Side-chain changes in a minibinder against a hydrogenase maturation protease

Our target is a hydrogenase maturation protease from Actinomycetota: MTHTNKNDSDNSGYTKTDVKVIGFGNKYKSDDGIGIRIIEELEKLDSFKDIDIIDGGTSGTDLIFLVKDCRKIIIIDAIDAGQNVGDVVNIQISDVEEFIKRDYKSLSLHDLNLADILKLIKALKINADISIIGVKPKKMDFGDRLSPEIEEKIPEIISLVKKETGI

We start from this 77-residue minibinder: MSEKEIKVLKEIVKDLKRQNRWTKNDMKILEELLEKEKNGENVGKDVFDAWFRVFIADFESALDSLESRIKELKKLS

Modelled complex:
């Protein structure tokens, strides 16, 4: 069992690491399960055995506490960034203030709380690099399987995660 | 009760534990923002509005997840 929260101090429920990977989504909503599916695949790989891999669920303020304890966090989610369905994007956020100032309405998450989370991160003066690796979903309806278009992108997404973690 | 039904119930427990953690973390963030405001850092209304939207979104997300789990249980029964 991987330690998923709590260290021995009265700190947050997360362990301190240099790089963390967090997947978001709901596996019963078709392609919204991609983030969860990817972290499940990563947990099977020996190359990721020393990387903190976290199931963030369907929406997470946990991200704020995770970024306090790391240099870099990699977010895996279903995301609409203006690309075609099934296209994979890798978005770097190394300057939260600059990102917030740009009109990122072209970066459409399936909820808007990423923008609010980034505002909170800035207000708390948290310094961490954030990478978002996402794929534009085809279906978000009730269903426990990924669309074939999304399923076939799993190797590409894993390759990008490897690149961003430096392994 | 079937193995599949038990698995979904365990997922519900996991979701509920996660929501409890989210609520605690949301409150810690609000307390930290209030402390910064008290110390004169001028956090700003837009930041408190963002906190409120994140707080509400966590509960909305939890309801959506539970609805999905309940649909699956009904399908299995």
């Amino acid at each position: 069992m991987t330690h998923t929260n709590k260290n021995d101090s009265d700190n947050s429920g997360y362990t301190k690491t240099d790089v963390k990977v967090i997947g978001f989504g709901n596996k019963y909503k078709s392609d919204d399960g991609i983030g969860i599916r990817i972290i499940e695949e990563l947990e099977k790989l020996d190359s990721f055995k020393d990387i903190d891999i976290i199931d963030g669920g369907t929406s997470g303020t946990d991200l704020i506490f995770l970024v306090k304890d790391c240099r870099k966090i990699i977010i895996i989610d279903a995301i609409d960034a203006g690309q075609n369905v099934g296209d994979v994007v890798n978005i770097q956020i190394s300057d939260v203030e600059e990102f917030i100032k740009r009109d990122y309405k072209s970066l459409s998450l399936h909820d808007l709380n990423l923008a609010d989370i980034l505002k909170l991160i800035k207000a708390l003066k948290i310094n961490a690099d954030i990478s978002i690796i996402g794929v534009k979903p085809k279906k978000m309806d009730f269903g426990d399987r990924l669309s074939p278009e999304i399923e076939e992108k799993i190797p590409e997404i894993i390759s990008l995660v490897k690149k961003e973690t430096g392994i | 009760m079937s193995e599949k039904e038990i698995k979904v119930l365990k997922e519900i427990v996991k979701d509920l534990k996660r929501q409890n953690r989210w609520t605690k973390n949301d409150m810690k963030i609000l307390e930290e923002l209030l402390e910064k405001e008290k110390n004169g850092e001028n956090v700003g209304k837009d930041v408190f509005d963002a906190w409120f939207r994140v707080f509400i979104a966590d509960f909305e997300s939890a309801l959506d997840s539970l609805e999905s789990r309940i649909k699956e249980l009904k399908k299995l029964s």

Every structure and every change in binding that follows comes from a computational model, and none has been measured.

We begin with L33R, and predicted affinity for the target is reduced. Leu33, on the binder's first helix, only grazes the target's Leu120, Ala123 and Leu124, and arginine finds no steady partner there. Contacts shift elsewhere too, with binder Asp26 losing its hydrogen bond to target Thr61. A charge probably sits poorly beside this nonpolar patch, so the starting sequence remains our working design.

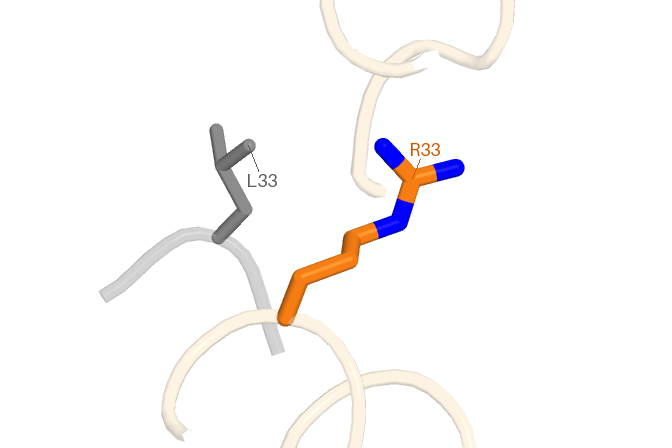
L33R, with the old binder laid onto the new pose, the old side chain gray and the new one orange; target residues, blue in other close-ups, are too distant to be drawn. Each close-up shows one of several predicted models, with close polar atoms joined by dashes; only those that persist from model to model count as bonds in the text.

Under R21E, the modelled interface becomes neither stronger nor weaker. Arg21, on the binder's first helix, forms a salt bridge with target Asp62, which glutamate cannot do. Binder Arg18 and Asp58 gain hydrogen bonds to the target's backbone, which may offset the loss. We keep arginine.

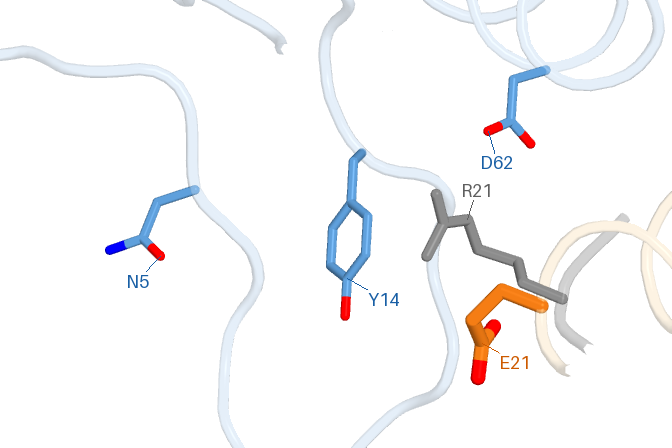
R21E, with target Asn5, Tyr14 and Asp62.

Benchmarked against the working design, S61Q ranks about equally for predicted binding. Ser61, on the binder's second helix, touches and hydrogen-bonds to target Thr58. The longer glutamine reaches both Thr58 and His110 of the target and bonds to their backbones. That extra reach brings no clear benefit, and serine stays.

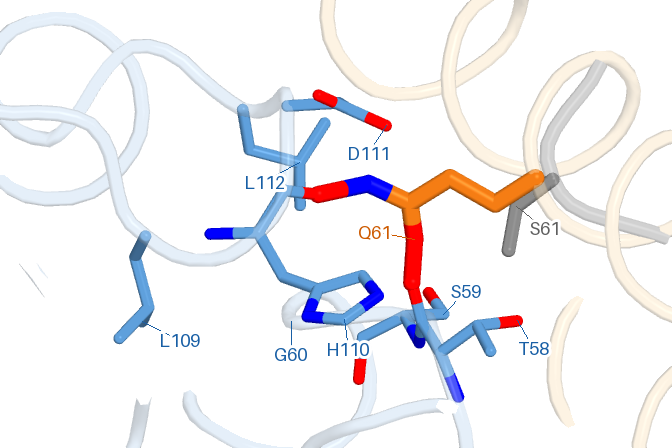
S61Q among target residues including Thr58 and His110.

Following K36W, computed affinity is maintained. On the binder's first helix, lysine lies against target Leu124, whereas tryptophan lies against neighboring Lys125. Elsewhere the binder gains some nonpolar packing but loses the salt bridge from its Lys14 to target Asp55. It looks like an even trade, and we leave it aside.

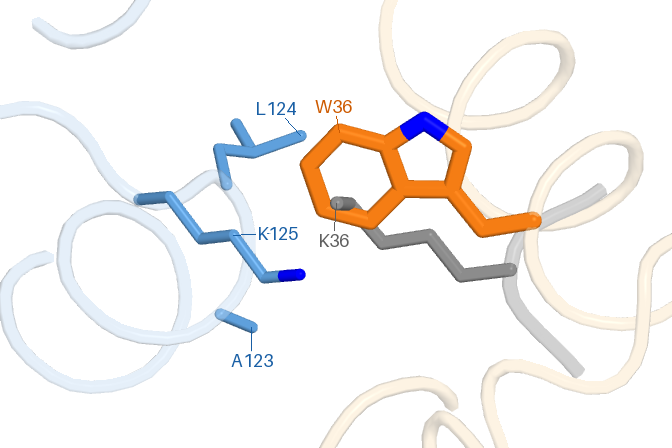
K36W beside target Ala123, Leu124 and Lys125.

Given R21K, the variant is expected to match the working design in binding. Lysine preserves the positive charge at this first-helix position and makes the same salt bridge with target Asp62. Either side chain seems able to do the job, and we continue with arginine.

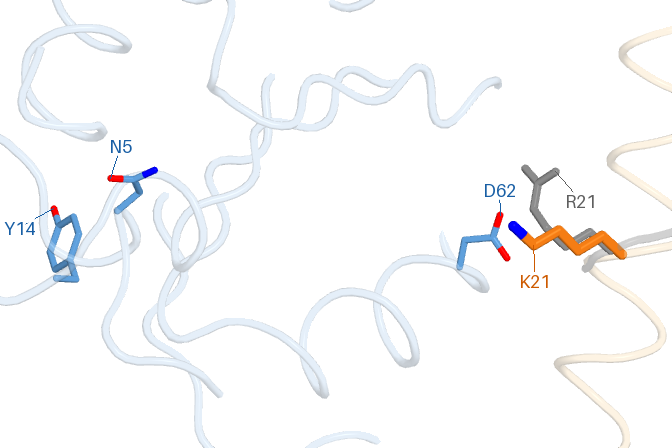
R21K, with target Asn5, Tyr14 and Asp62.

After E41F, predicted affinity is essentially unchanged. Glu41, in the binder's loop, pairs with the charge of target Lys125, while phenylalanine rests against that same lysine. Farther away, binder Glu11 lets go of target Lys27 and Tyr28. The contacts don't explain why these losses cost so little. The mutation is not carried forward.

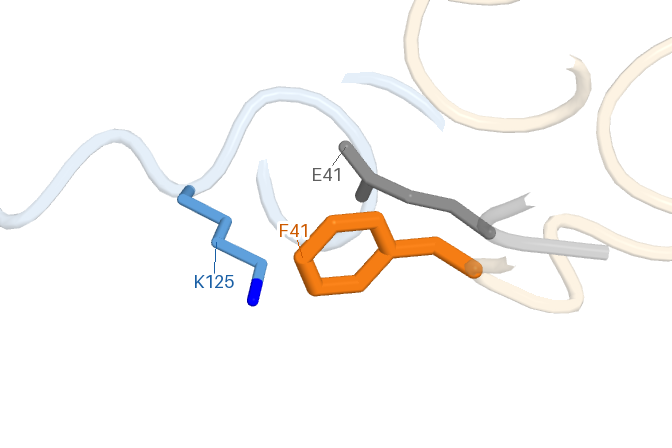
E41F next to target Lys125.

With D46T, the modelled interface is about as strong as before. Aspartate and threonine both merely brush target Lys119 from the binder's second helix, so the charge here probably contributes little. The salt bridge from binder Glu41 to target Lys125 disappears, again without evident cost. We retain aspartate.

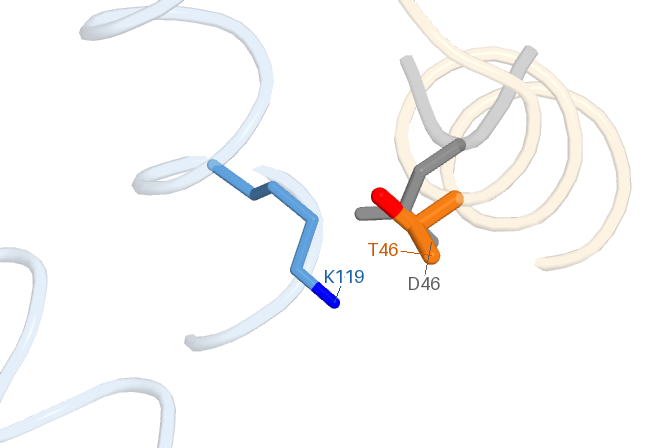
D46T near target Lys119.

Set against the working design, W22V ranks higher for predicted binding. Trp22, on the binder's first helix, leans on target Ser59 and hydrogen-bonds to target Asp62. Valine keeps the first contact and gives up the second, while binder Arg18 gains a hydrogen bond to the backbone of target Asp55. That bond also appeared with L33R and R21E, so it is unlikely to be the whole explanation. A compact side chain may simply fit this target loop better than a bulky ring. Val22 enters the working design.

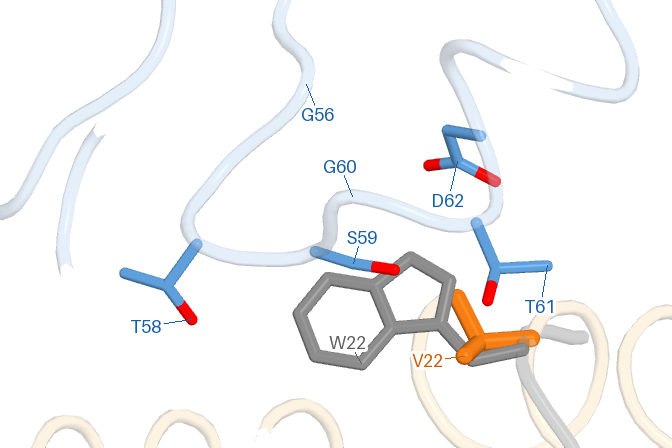
W22V, with target residues including Ser59, Thr61 and Asp62.

With that new reference, computed affinity holds level following D58E. Asp58, on the binder's second helix, hydrogen-bonds to target Ser59, Thr61 and the backbone of Gly60. Glutamate, one carbon longer, concentrates its bonding on Thr61 and touches target Leu112. Either acid apparently suits this site, and we stay with aspartate.

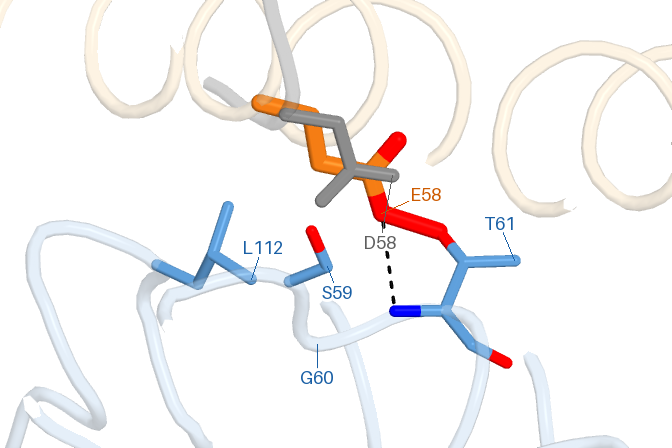
D58E, with target Ser59, Gly60, Thr61 and Leu112.

Given N25R, the variant is expected to fall short of the working design in binding. Asn25, on the binder's first helix, rests against target Phe65. Arginine preserves that contact and adds a salt bridge to target Asp62, so the contacts don't account for the decline. Crowding another positive charge near binder Arg21 is one possibility. Asparagine stays.

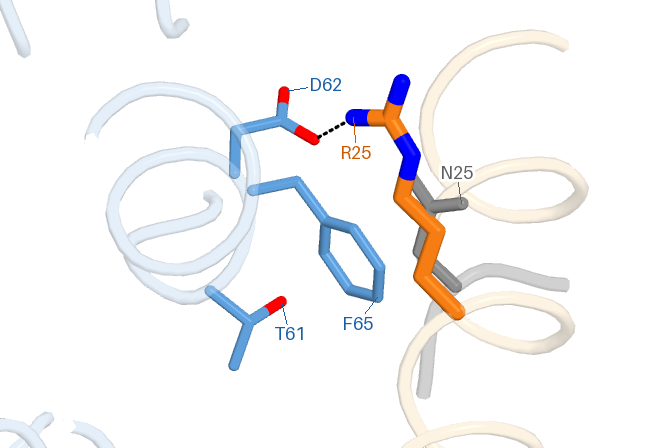
N25R beside target Thr61, Asp62 and Phe65.

Our next step is R69V, and predicted affinity is reduced. From the binder's second helix, Arg69 lies against target Tyr28, whereas valine makes no lasting contact. Binder Glu11 also loses its packing against that tyrosine and its salt bridge with target Lys27. Because E41F disturbed Glu11 without a penalty, the likelier cause is the loss of arginine's long reach to the aromatic residue. We keep Arg69.

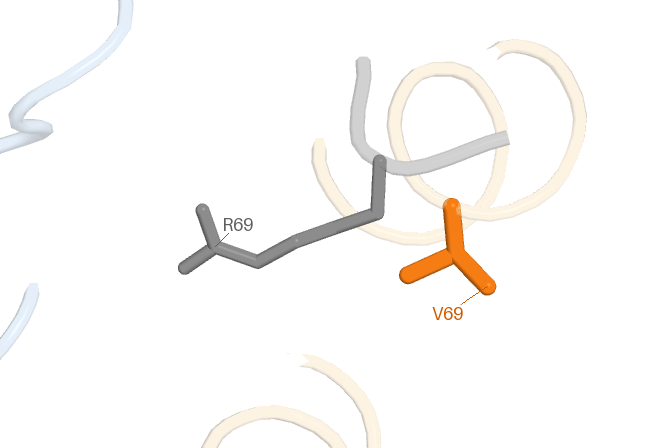
R69V, with the old binder laid onto the new pose and no target residue near enough to draw.

Under I29Y, the modelled interface neither strengthens nor weakens. Ile29, on the binder's first helix, meets the hydrophobic target residues Ile64 and Leu124. Tyrosine holds both and adds packing and a backbone hydrogen bond with target Phe65, while binder Asp58 loses its bond to target Ser59. The patch seems to accept a ring without rewarding it, so isoleucine remains.

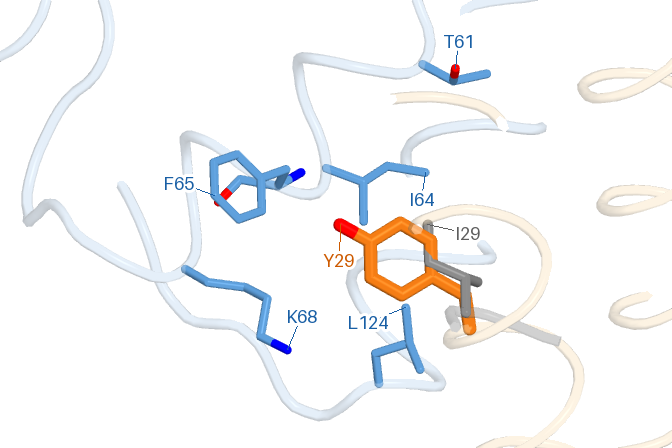
I29Y among target residues including Ile64, Phe65 and Leu124.

Compared with the working design, D26Y ranks about the same for predicted binding. Asp26, on the binder's first helix, touches and hydrogen-bonds to target Thr61. Tyrosine drops the bond but spans target Thr61 and Leu120. Added nonpolar contact may balance the lost polar one, and we do not adopt the mutation.

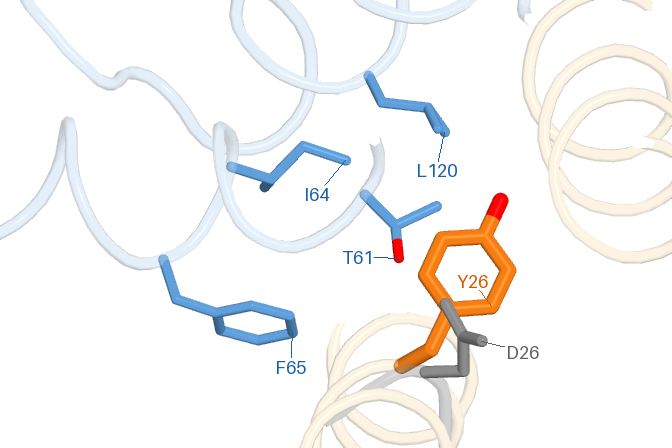
D26Y, with target Thr61, Ile64, Phe65 and Leu120.

Following K28E, computed affinity is maintained. Both side chains only skim target Phe65 from the binder's first helix. Neither has a charged partner on the target, which is probably why reversing the charge matters so little. We carry on with lysine.

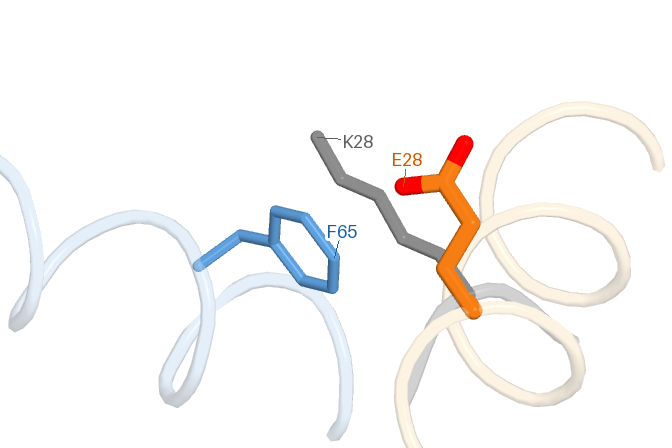
K28E near target Phe65.

Given S61G, the variant is expected to surpass the working design in binding. Serine on the binder's second helix sits against target Thr58, and with glycine the binder's own backbone hydrogen-bonds to that residue. Nearby, binder Asp58 trades its hydrogen bond with target Ser59 for packing. Recall that glutamine here made no clear difference, so perhaps removing the side chain permits an approach that neither serine nor glutamine allows. Gly61 joins Val22 in the working design.

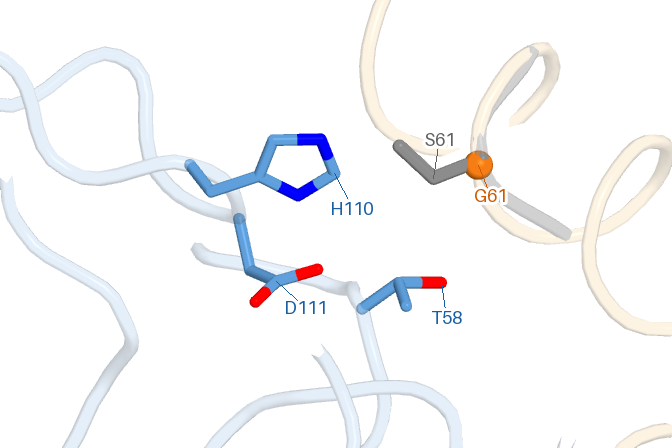
S61G, with target Thr58, His110 and Asp111.

After D26S, predicted affinity is improved. Serine keeps the first helix's hydrogen bond to target Thr61 with less bulk and no charge. Binder Val22 shifts from target Ser59 to Thr61, and binder Asp58 gains a bond to the Thr61 backbone, although binder Gly61 loses its bond to target Thr58. Tyrosine also removed the charge, without benefit in the earlier background, so the advantage plausibly lies in being small and neutral while still bonding. We carry Ser26 forward.

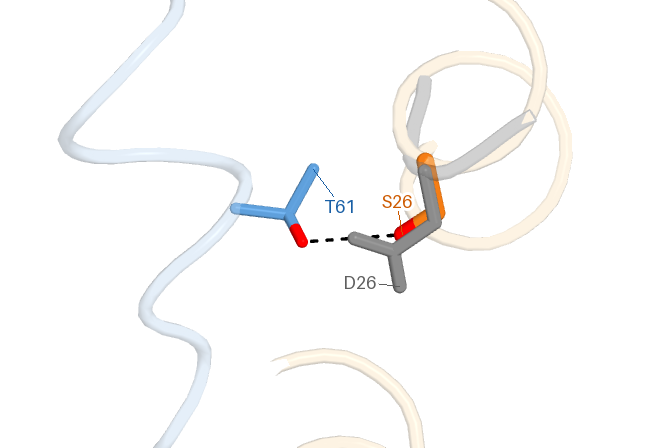
D26S beside target Thr61.

Under R53N, the modelled interface stays about as strong. Arg53, on the binder's second helix, forms a salt bridge with target Asp116 but also sits near the positive charge of target Lys119. Asparagine hydrogen-bonds to Asp116 instead. Losing an attraction and a repulsion together may cancel out, and arginine stays.

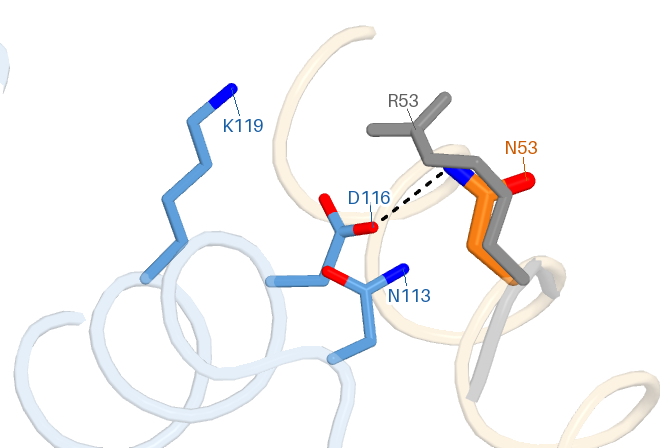
R53N, with target Asn113, Asp116 and Lys119.

Benchmarked against the working design, R18I ranks lower for predicted binding. Arg18, on the binder's first helix, holds target Asp55 through a salt bridge and a backbone hydrogen bond, and lies along target Gly56 and Gly57. Isoleucine can form neither bond and scarcely reaches the target. The links from binder Ser26 to target Thr61 and from binder Asp64 to target Lys29 also vanish, suggesting that arginine helps seat the wider interface. We keep it.

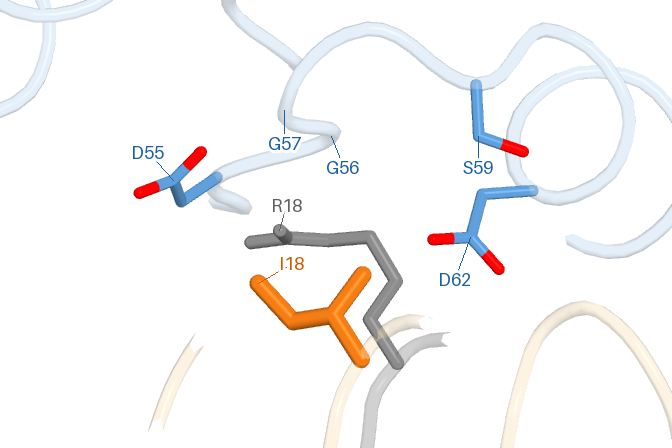
R18I, with target residues including Asp55, Gly56 and Gly57.

The best design overall is therefore W22V+D26S+S61G, which ranks far above the start in predicted binding and has a confidently modelled interface. Here is its sequence: MSEKEIKVLKEIVKDLKRQNRVTKNSMKILEELLEKEKNGENVGKDVFDAWFRVFIADFEGALDSLESRIKELKKLS

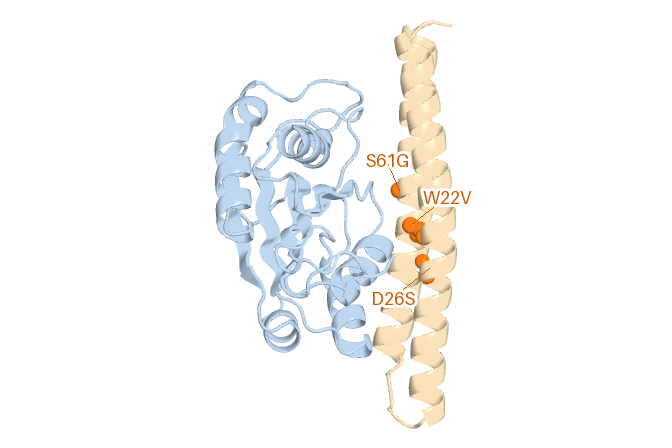
The whole final complex, with the target pale blue, the binder pale orange and the side chains that differ from the start as orange spheres.

So what does this target want from a binder? Facing the target's stretch from Thr58 to Asp62, the predictions favor small residues: a compact valine at binder position 22, a neutral hydrogen-bonding serine at 26 and glycine at 61. An acid at binder position 58 bonds to the same stretch, and either length serves. Elsewhere they favor long side chains, with binder Arg18 reaching target Asp55 and binder Arg69 lying against target Tyr28. At binder position 29, isoleucine or tyrosine can cover the hydrophobic surface around target Ile64.

Binder positions 21, 28, 36, 41, 46 and 53 tolerate the substitutions tried. What the predictions disfavor is replacing the binder's Arg18 or Arg69 with a short, branched hydrophobic residue, or putting arginine at its positions 25 or 33. In these models an added contact is no guarantee of better binding, and every gain comes from a smaller side chain facing the same short stretch of the target.